# Redesigning an antibody Fv against a winged helix-turn-helix protein

The target is a winged helix-turn-helix domain-containing protein from unclassified Candidatus Omnitrophota.

Target: MITEIGIVAGEIWQFLDGKKTVTTDELTKELKRPRELVMMSLGWLAREGHITLWISGSDYSAVLNRK

Starting Fv, numbered sequentially along each chain: VH: EVQLQQSGPELVKPGASVKMSCKASGYSISKYIHHWNKQSHGKSLEWIGYIFAKLGNIGYNHKFKGKATLTVDKSSSTAYMDVRTLTSEDSAVYYCGRSKVTAMDYWGQGTTLTVSS VL: DVLMTQTPLSLPVSLGDQASISCRSSQTFLSEDYDNNLEWYLQKPGQSPKLLIYKLSELASGVPDRFSGSGSGTDFTLKISRVEAEDLGVYYCFQSYGTDLTFGGGTKLEIK

The two are predicted to dock like this:
């Protein structure tokens, strides 16, 4: 799991780079990764301070933190 | 133009270590996942591991844990792989590749390592 | 480890033939969502591998539409509708699901 979380965290970062807000549904569809793995990787990115993650309607939204 | 330029061939003795380089140009090395792959003569490719310098993430194929060490020097735009305790089984061509969403869209030209007594 | 088995090992063809290359994973099913993460690479003689197909069926930039990828479960296929000389080389499948990322053993496409 740790290898997969690390790779998917990198993929999420790459997808968010140069974009505004993205939903978890968009990430799951674009990355073709299981939603559970995407959510674990988002949790890691948020805990490490790389993204801001929040509930938006019925889904989660993410954006890269500045710097 | 995106390019990965790898270091030249290495001829080393068993028990030594070697550090290979993969210099990135045309993009920011820290913003892409970089992979290393091994190809023994006449054999298939084996994935060694990845590094994503922006996040500090590193992962290894279990076969190469403790054998290979991946680093990135952002200031020189160069990825490195250190392979330790060399044996004849480590003789191979080693490739670096960059990926976006795991697809390795650019590969280095390869570094040939020969381990000979 | 997930083992990726390619068949045939060698595929002799005449130019203009159809070609079909198979890749099978050793696990019956990891996840239906992971079916889309299969990639195909071509390594021409004396060259580095080059990406042909990603996400199971998406052609990489500059890859002609005579190439196609398909599959599901544990069984994946690369097809070439009309083989050209530039297509000769060794084809590798690559999977990025599970703990370790793995290549298939390769299929050499060569002239009869």

All structures and binding outcomes here come from prediction, and none has been measured.

## Heavy K31→E and F52→M, light N37→W

This candidate is predicted to be severely damaging. In the parent, the best design so far, heavy K31 forms a salt bridge with target D17, heavy F52 lies against target G10 and W13, and light N37 hydrogen-bonds to the target K32 backbone. Glutamate could repel D17, but the new complex cannot be modelled reliably.

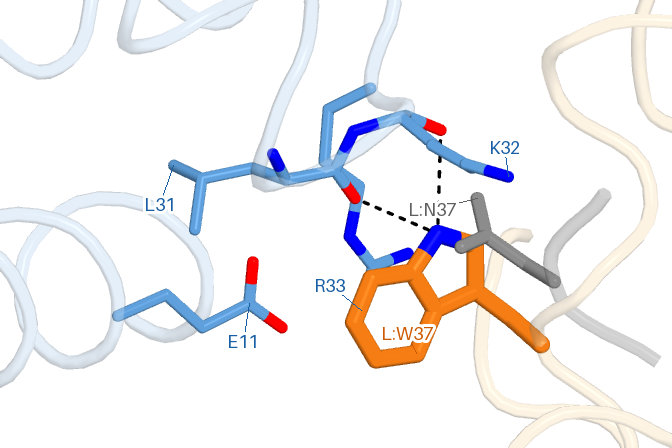
Light N37→W near target K32 and R33, with the old side chain gray, the new one orange and target residues blue. Only one of the repeated predictions is pictured each time, with dashes for its possible hydrogen bonds; the text counts only contacts that most of the models share.

## Heavy F52→V and L55→Y, light S96→Y and T99→I

Predicted binding is sharply reduced, with no dependable pose. Heavy L55 normally nestles among target A9, W13, W44, L45 and H50. Tyrosine may crowd this largely hydrophobic pocket, while valine at heavy 52 would cover less of the neighbouring helix.

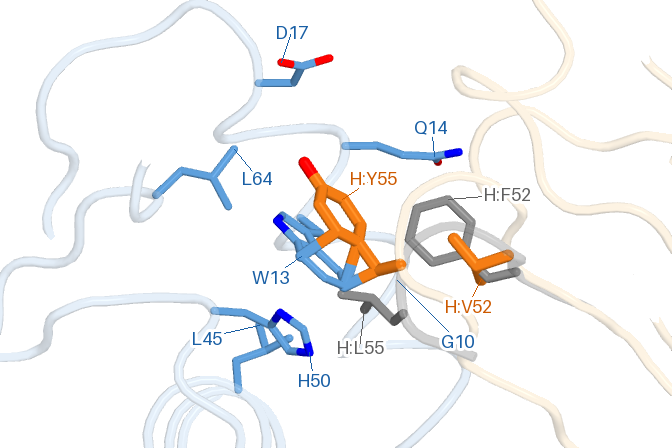
Heavy L55→Y and F52→V beside target G10, W13, L45 and H50.

## Heavy F52→K, light Y34→H and G98→D

These changes are predicted to be strongly deleterious. The Fv's placement is uncertain, but lysine would bring charge to the nonpolar contact of heavy F52. Aspartate could also repel target E4, which hydrogen-bonds to the light G98 backbone in the parent.

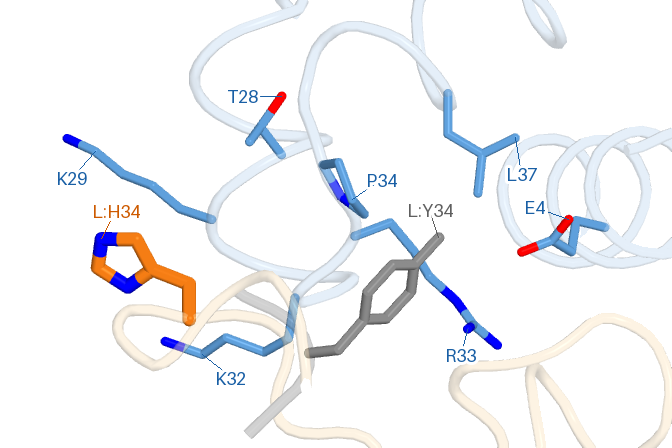
Light Y34→H, overlaid on the parent's pose, near target K32, R33 and P34.

## Heavy F52→R, L55→F and T102→L, light G98→E

Modelled binding again falls steeply, and no clear arrangement emerges. Both hydrophobic heavy residues beside target W13 are replaced, and another acid is introduced near target E4. Any of these could contribute.

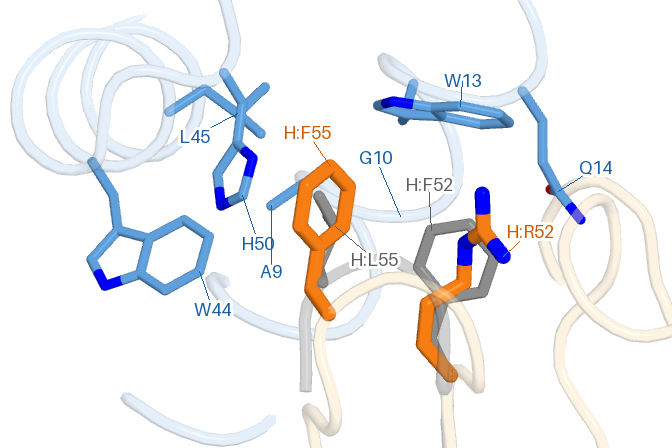
Heavy L55→F and F52→R, overlaid on the parent's pose, near target W13, W44 and H50.

## Heavy F52→L and S99→A, light N36→G

The combination is predicted to be very damaging, and its contacts are unresolved. Leucine keeps heavy 52 hydrophobic, but a flat ring may fit better over target G10, which has no side chain. Glycine also removes the light N36 side chain that rests on target K32.

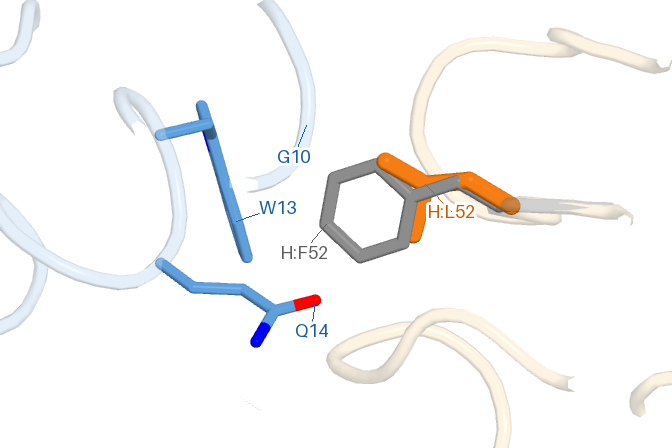
Heavy F52→L with target G10, W13 and Q14.

## Heavy K31→Q, I33→S and F52→L

Here predicted binding is reduced. Glutamine cannot keep the salt bridge to target D17, and serine offers target G10 and Q14 less surface than heavy I33. Losing the heavy F52 ring remains a suspect, though there is no trustworthy pose to inspect.

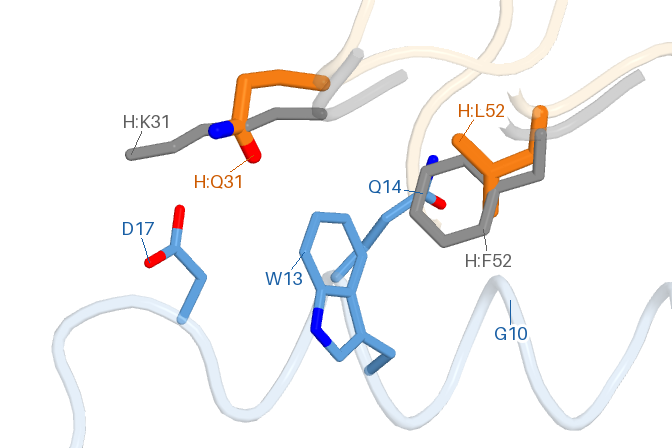
Heavy K31→Q and F52→L near target G10, W13, Q14 and D17.

## Heavy S99→G, light D33→R, N37→H and G98→L

This set is predicted to be tolerated, without a gain, so the parent stays. Heavy G99 keeps the backbone hydrogen bond to target Q14, and light H37 adds hydrogen bonds to target R33 and the L31 backbone. These may offset light 33 leaving target P34 and light 98 losing its bond to target E4.

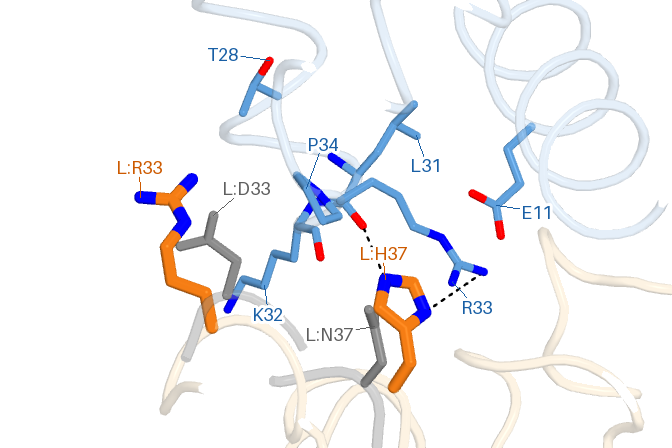
Light N37→H and D33→R around target L31, K32, R33 and P34.

## Heavy I33→Y and S99→D, light D33→G and T99→L

The candidate is predicted to be deleterious. With no reliable complex, the reasons are tentative: tyrosine may be too bulky where heavy I33 meets target G10 and Q14, and aspartate at heavy 99 may repel target E11.

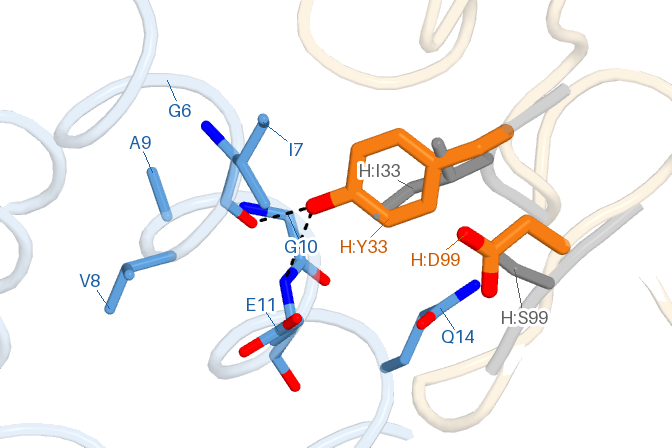
Heavy I33→Y and S99→D beside target G10, E11 and Q14.

## Heavy L55→H, light D33→N, N36→G and G98→L

Predicted binding is greatly reduced, and the pose is uncertain. Heavy F52 is intact this time, and light G98→L has appeared in a tolerated set. A polar histidine in the heavy L55 pocket is a plausible cause, although the light changes cannot be excluded.

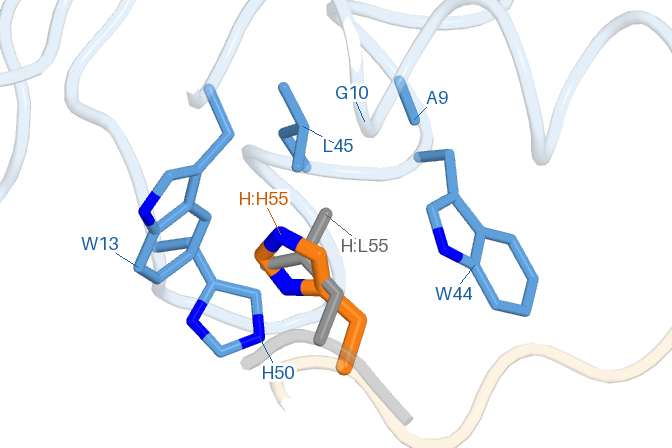
Heavy L55→H among target A9, W13, W44, L45 and H50.

## Heavy Y50→N, light S31→R and Y34→L

A large loss of binding is predicted, with no settled geometry. In the parent, heavy Y50 covers target G6 and I7 and hydrogen-bonds to the I7 backbone, and asparagine is probably too short to do both. Light Y34→L also alters a contact with target P34.

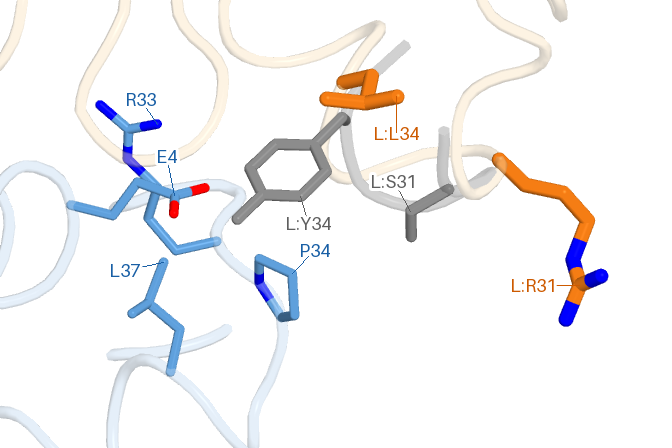
Light Y34→L and S31→R, overlaid on the parent's pose, near target E4, R33 and P34.

## Heavy N57→T and S99→K, light D35→N

Predicted binding is improved, and this candidate becomes the parent. Heavy K99 retains the backbone bond to target Q14 and adds a salt bridge with target E11, probably the main gain despite the positive target R33 nearby. Heavy T57 stays against target W44 but loses the hydrogen bond to the G6 backbone. Light 35 makes no lasting contact before or after.

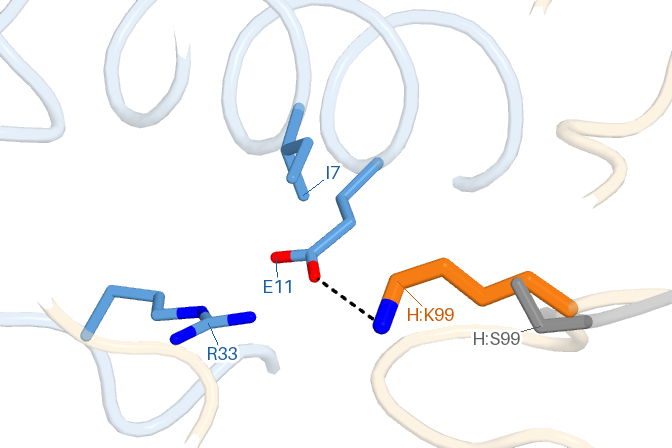
Heavy S99→K with target I7, E11 and R33.

## Heavy Y32→L and F52→E, light Y34→T and L101→D

Together these are predicted to be highly damaging. No convincing complex results, but acids replace heavy F52 and light L101, which cover target G10 and I7 respectively. Burying charge on those nonpolar surfaces is likely to be costly.

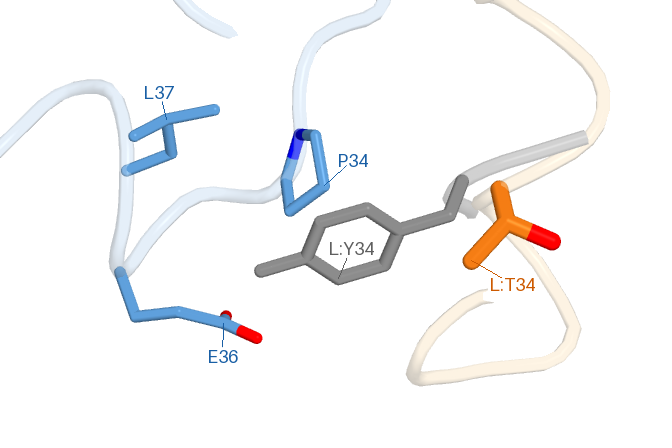
Light Y34→T, overlaid on the parent's pose, near target P34, E36 and L37.

## Light N36→A, N37→L, Y97→W and L101→F

These changes are predicted to be advantageous, and all are carried forward. Light N37 only grazes target R33 in the parent, whereas leucine lies against both K32 and R33, plausibly using their aliphatic stems. Light F101 keeps the contact with target I7, light W97 brushes target R33, and light A36 lets go of target K32. The salt bridge from heavy K31 to target D17 disappears, so it seems dispensable.

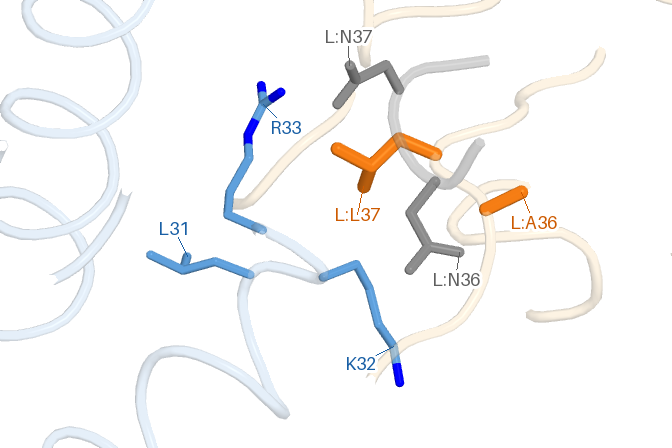
Light N37→L and N36→A beside target L31, K32 and R33.

## Heavy I33→V, F52→M and G59→S

Against the new parent, predicted binding is much reduced. Heavy V33 keeps target I7 but loses G10, E11 and Q14, while heavy M52 holds target G10 and W13 but not Q14. A new hydrogen bond from heavy S59 to target T3 does not compensate. Thinner coverage of the helix may be responsible, with neither change isolated.

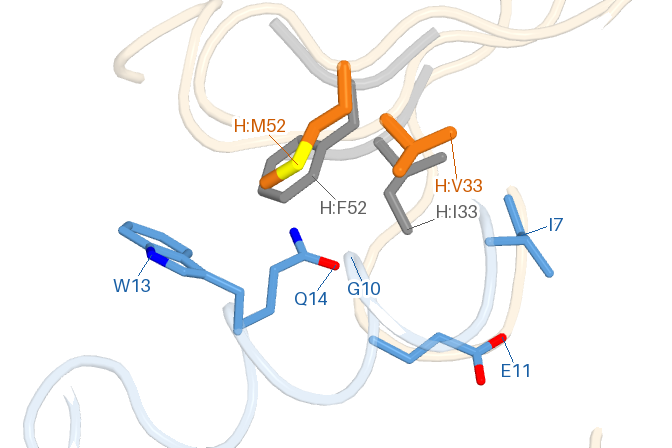
Heavy I33→V and F52→M along target I7, G10, E11, W13 and Q14.

## Heavy L55→N, light Y34→V and T99→V

This candidate is predicted to be severely deleterious. Heavy N55 touches only target H50, giving up A9, W13, W44 and L45, and the vacated pocket is the likeliest cause. Light V34 also withdraws from target R33 and P34, and light V99 lacks threonine's hydrogen bond to target E4.

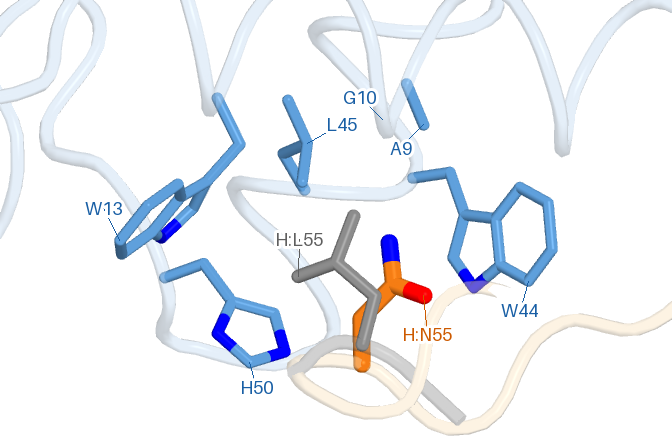
Heavy L55→N with target A9, W13, W44, L45 and H50.

## Heavy I33→A and K54→I, light Y34→G

Predicted binding is essentially unchanged, and the parent is kept. Heavy A33 and light G34 lose their steady contacts, while heavy I54 still meets target W13. New backbone bonds from heavy K31 and V101 to target Q14 may compensate. This tolerance points toward heavy F52→M and L55→N as the trouble in the preceding two candidates.

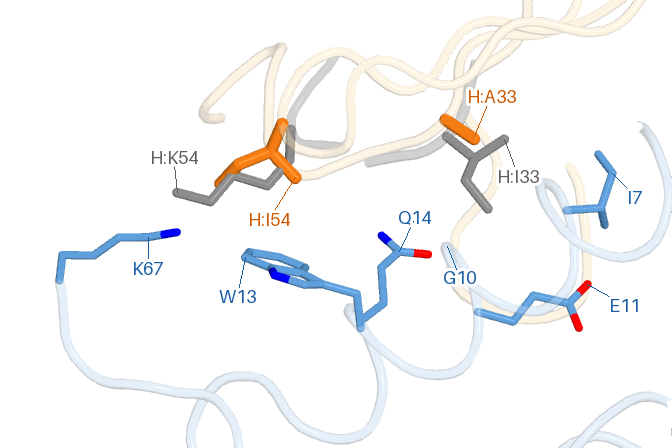
Heavy I33→A and K54→I near target G10, W13 and Q14.

## Light D33→N, L59→R, S96→K and W97→F

The effect is predicted to be damaging. Light K96 keeps its backbone bond to target R33 but puts a positive charge beside that arginine, a likely penalty. Light F97 loses a glancing contact with R33, and light T99 its bond to target E4. Light N33 and R59 hardly engage the target.

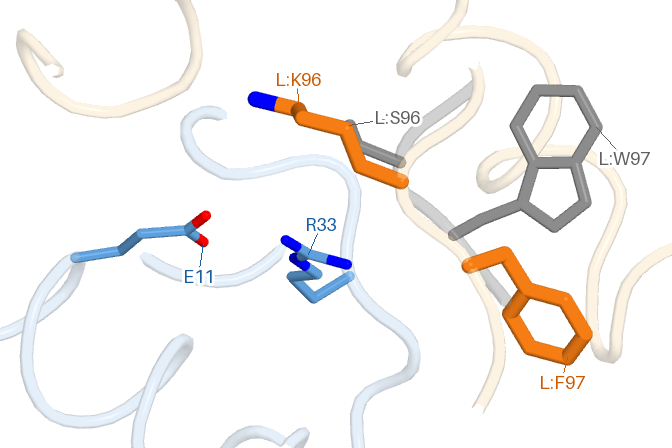
Light S96→K and W97→F beside target E11 and R33.

## The resulting Fv and what the target wants

The best design combines heavy N57→T and S99→K with light D35→N, N36→A, N37→L, Y97→W and L101→F. Its predicted binding is greatly improved over the start, with a confidently modelled interface.

Final Fv: VH: EVQLQQSGPELVKPGASVKMSCKASGYSISKYIHHWNKQSHGKSLEWIGYIFAKLGTIGYNHKFKGKATLTVDKSSSTAYMDVRTLTSEDSAVYYCGRKKVTAMDYWGQGTTLTVSS VL: DVLMTQTPLSLPVSLGDQASISCRSSQTFLSEDYNALLEWYLQKPGQSPKLLIYKLSELASGVPDRFSGSGSGTDFTLKISRVEAEDLGVYYCFQSWGTDFTFGGGTKLEIK

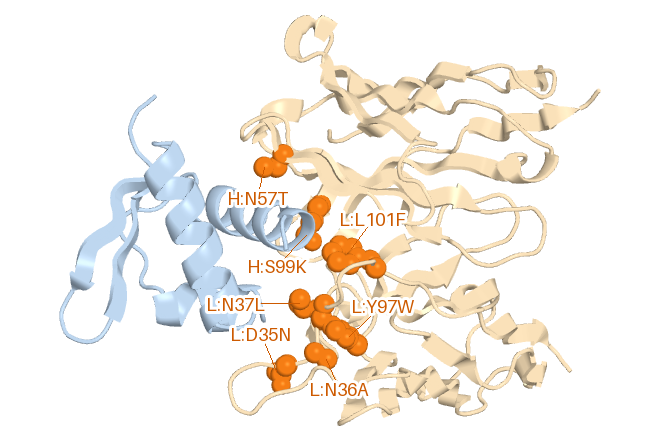
The final complex, with the target pale blue, the Fv pale orange and changed side chains as orange spheres.

Because changes always come in groups, each position's role is inferred. The predictions favor aromatic heavy Y50 and F52 over target G6 and G10, and heavy L55 in the pocket lined by target W13, W44 and L45. They also favor lysine at heavy 99 to pair with target E11, leucine at light 37 along target K32 and R33, and a hydrophobic light 101 on target I7. Heavy 33 and 54 and light 34 appear more forgiving.

The predictions argue against nonaromatic replacements for heavy Y50 or F52, bulky or polar residues at heavy 55, acids facing target E4, I7 or E11, and a positive charge beside target R33 without an acidic partner.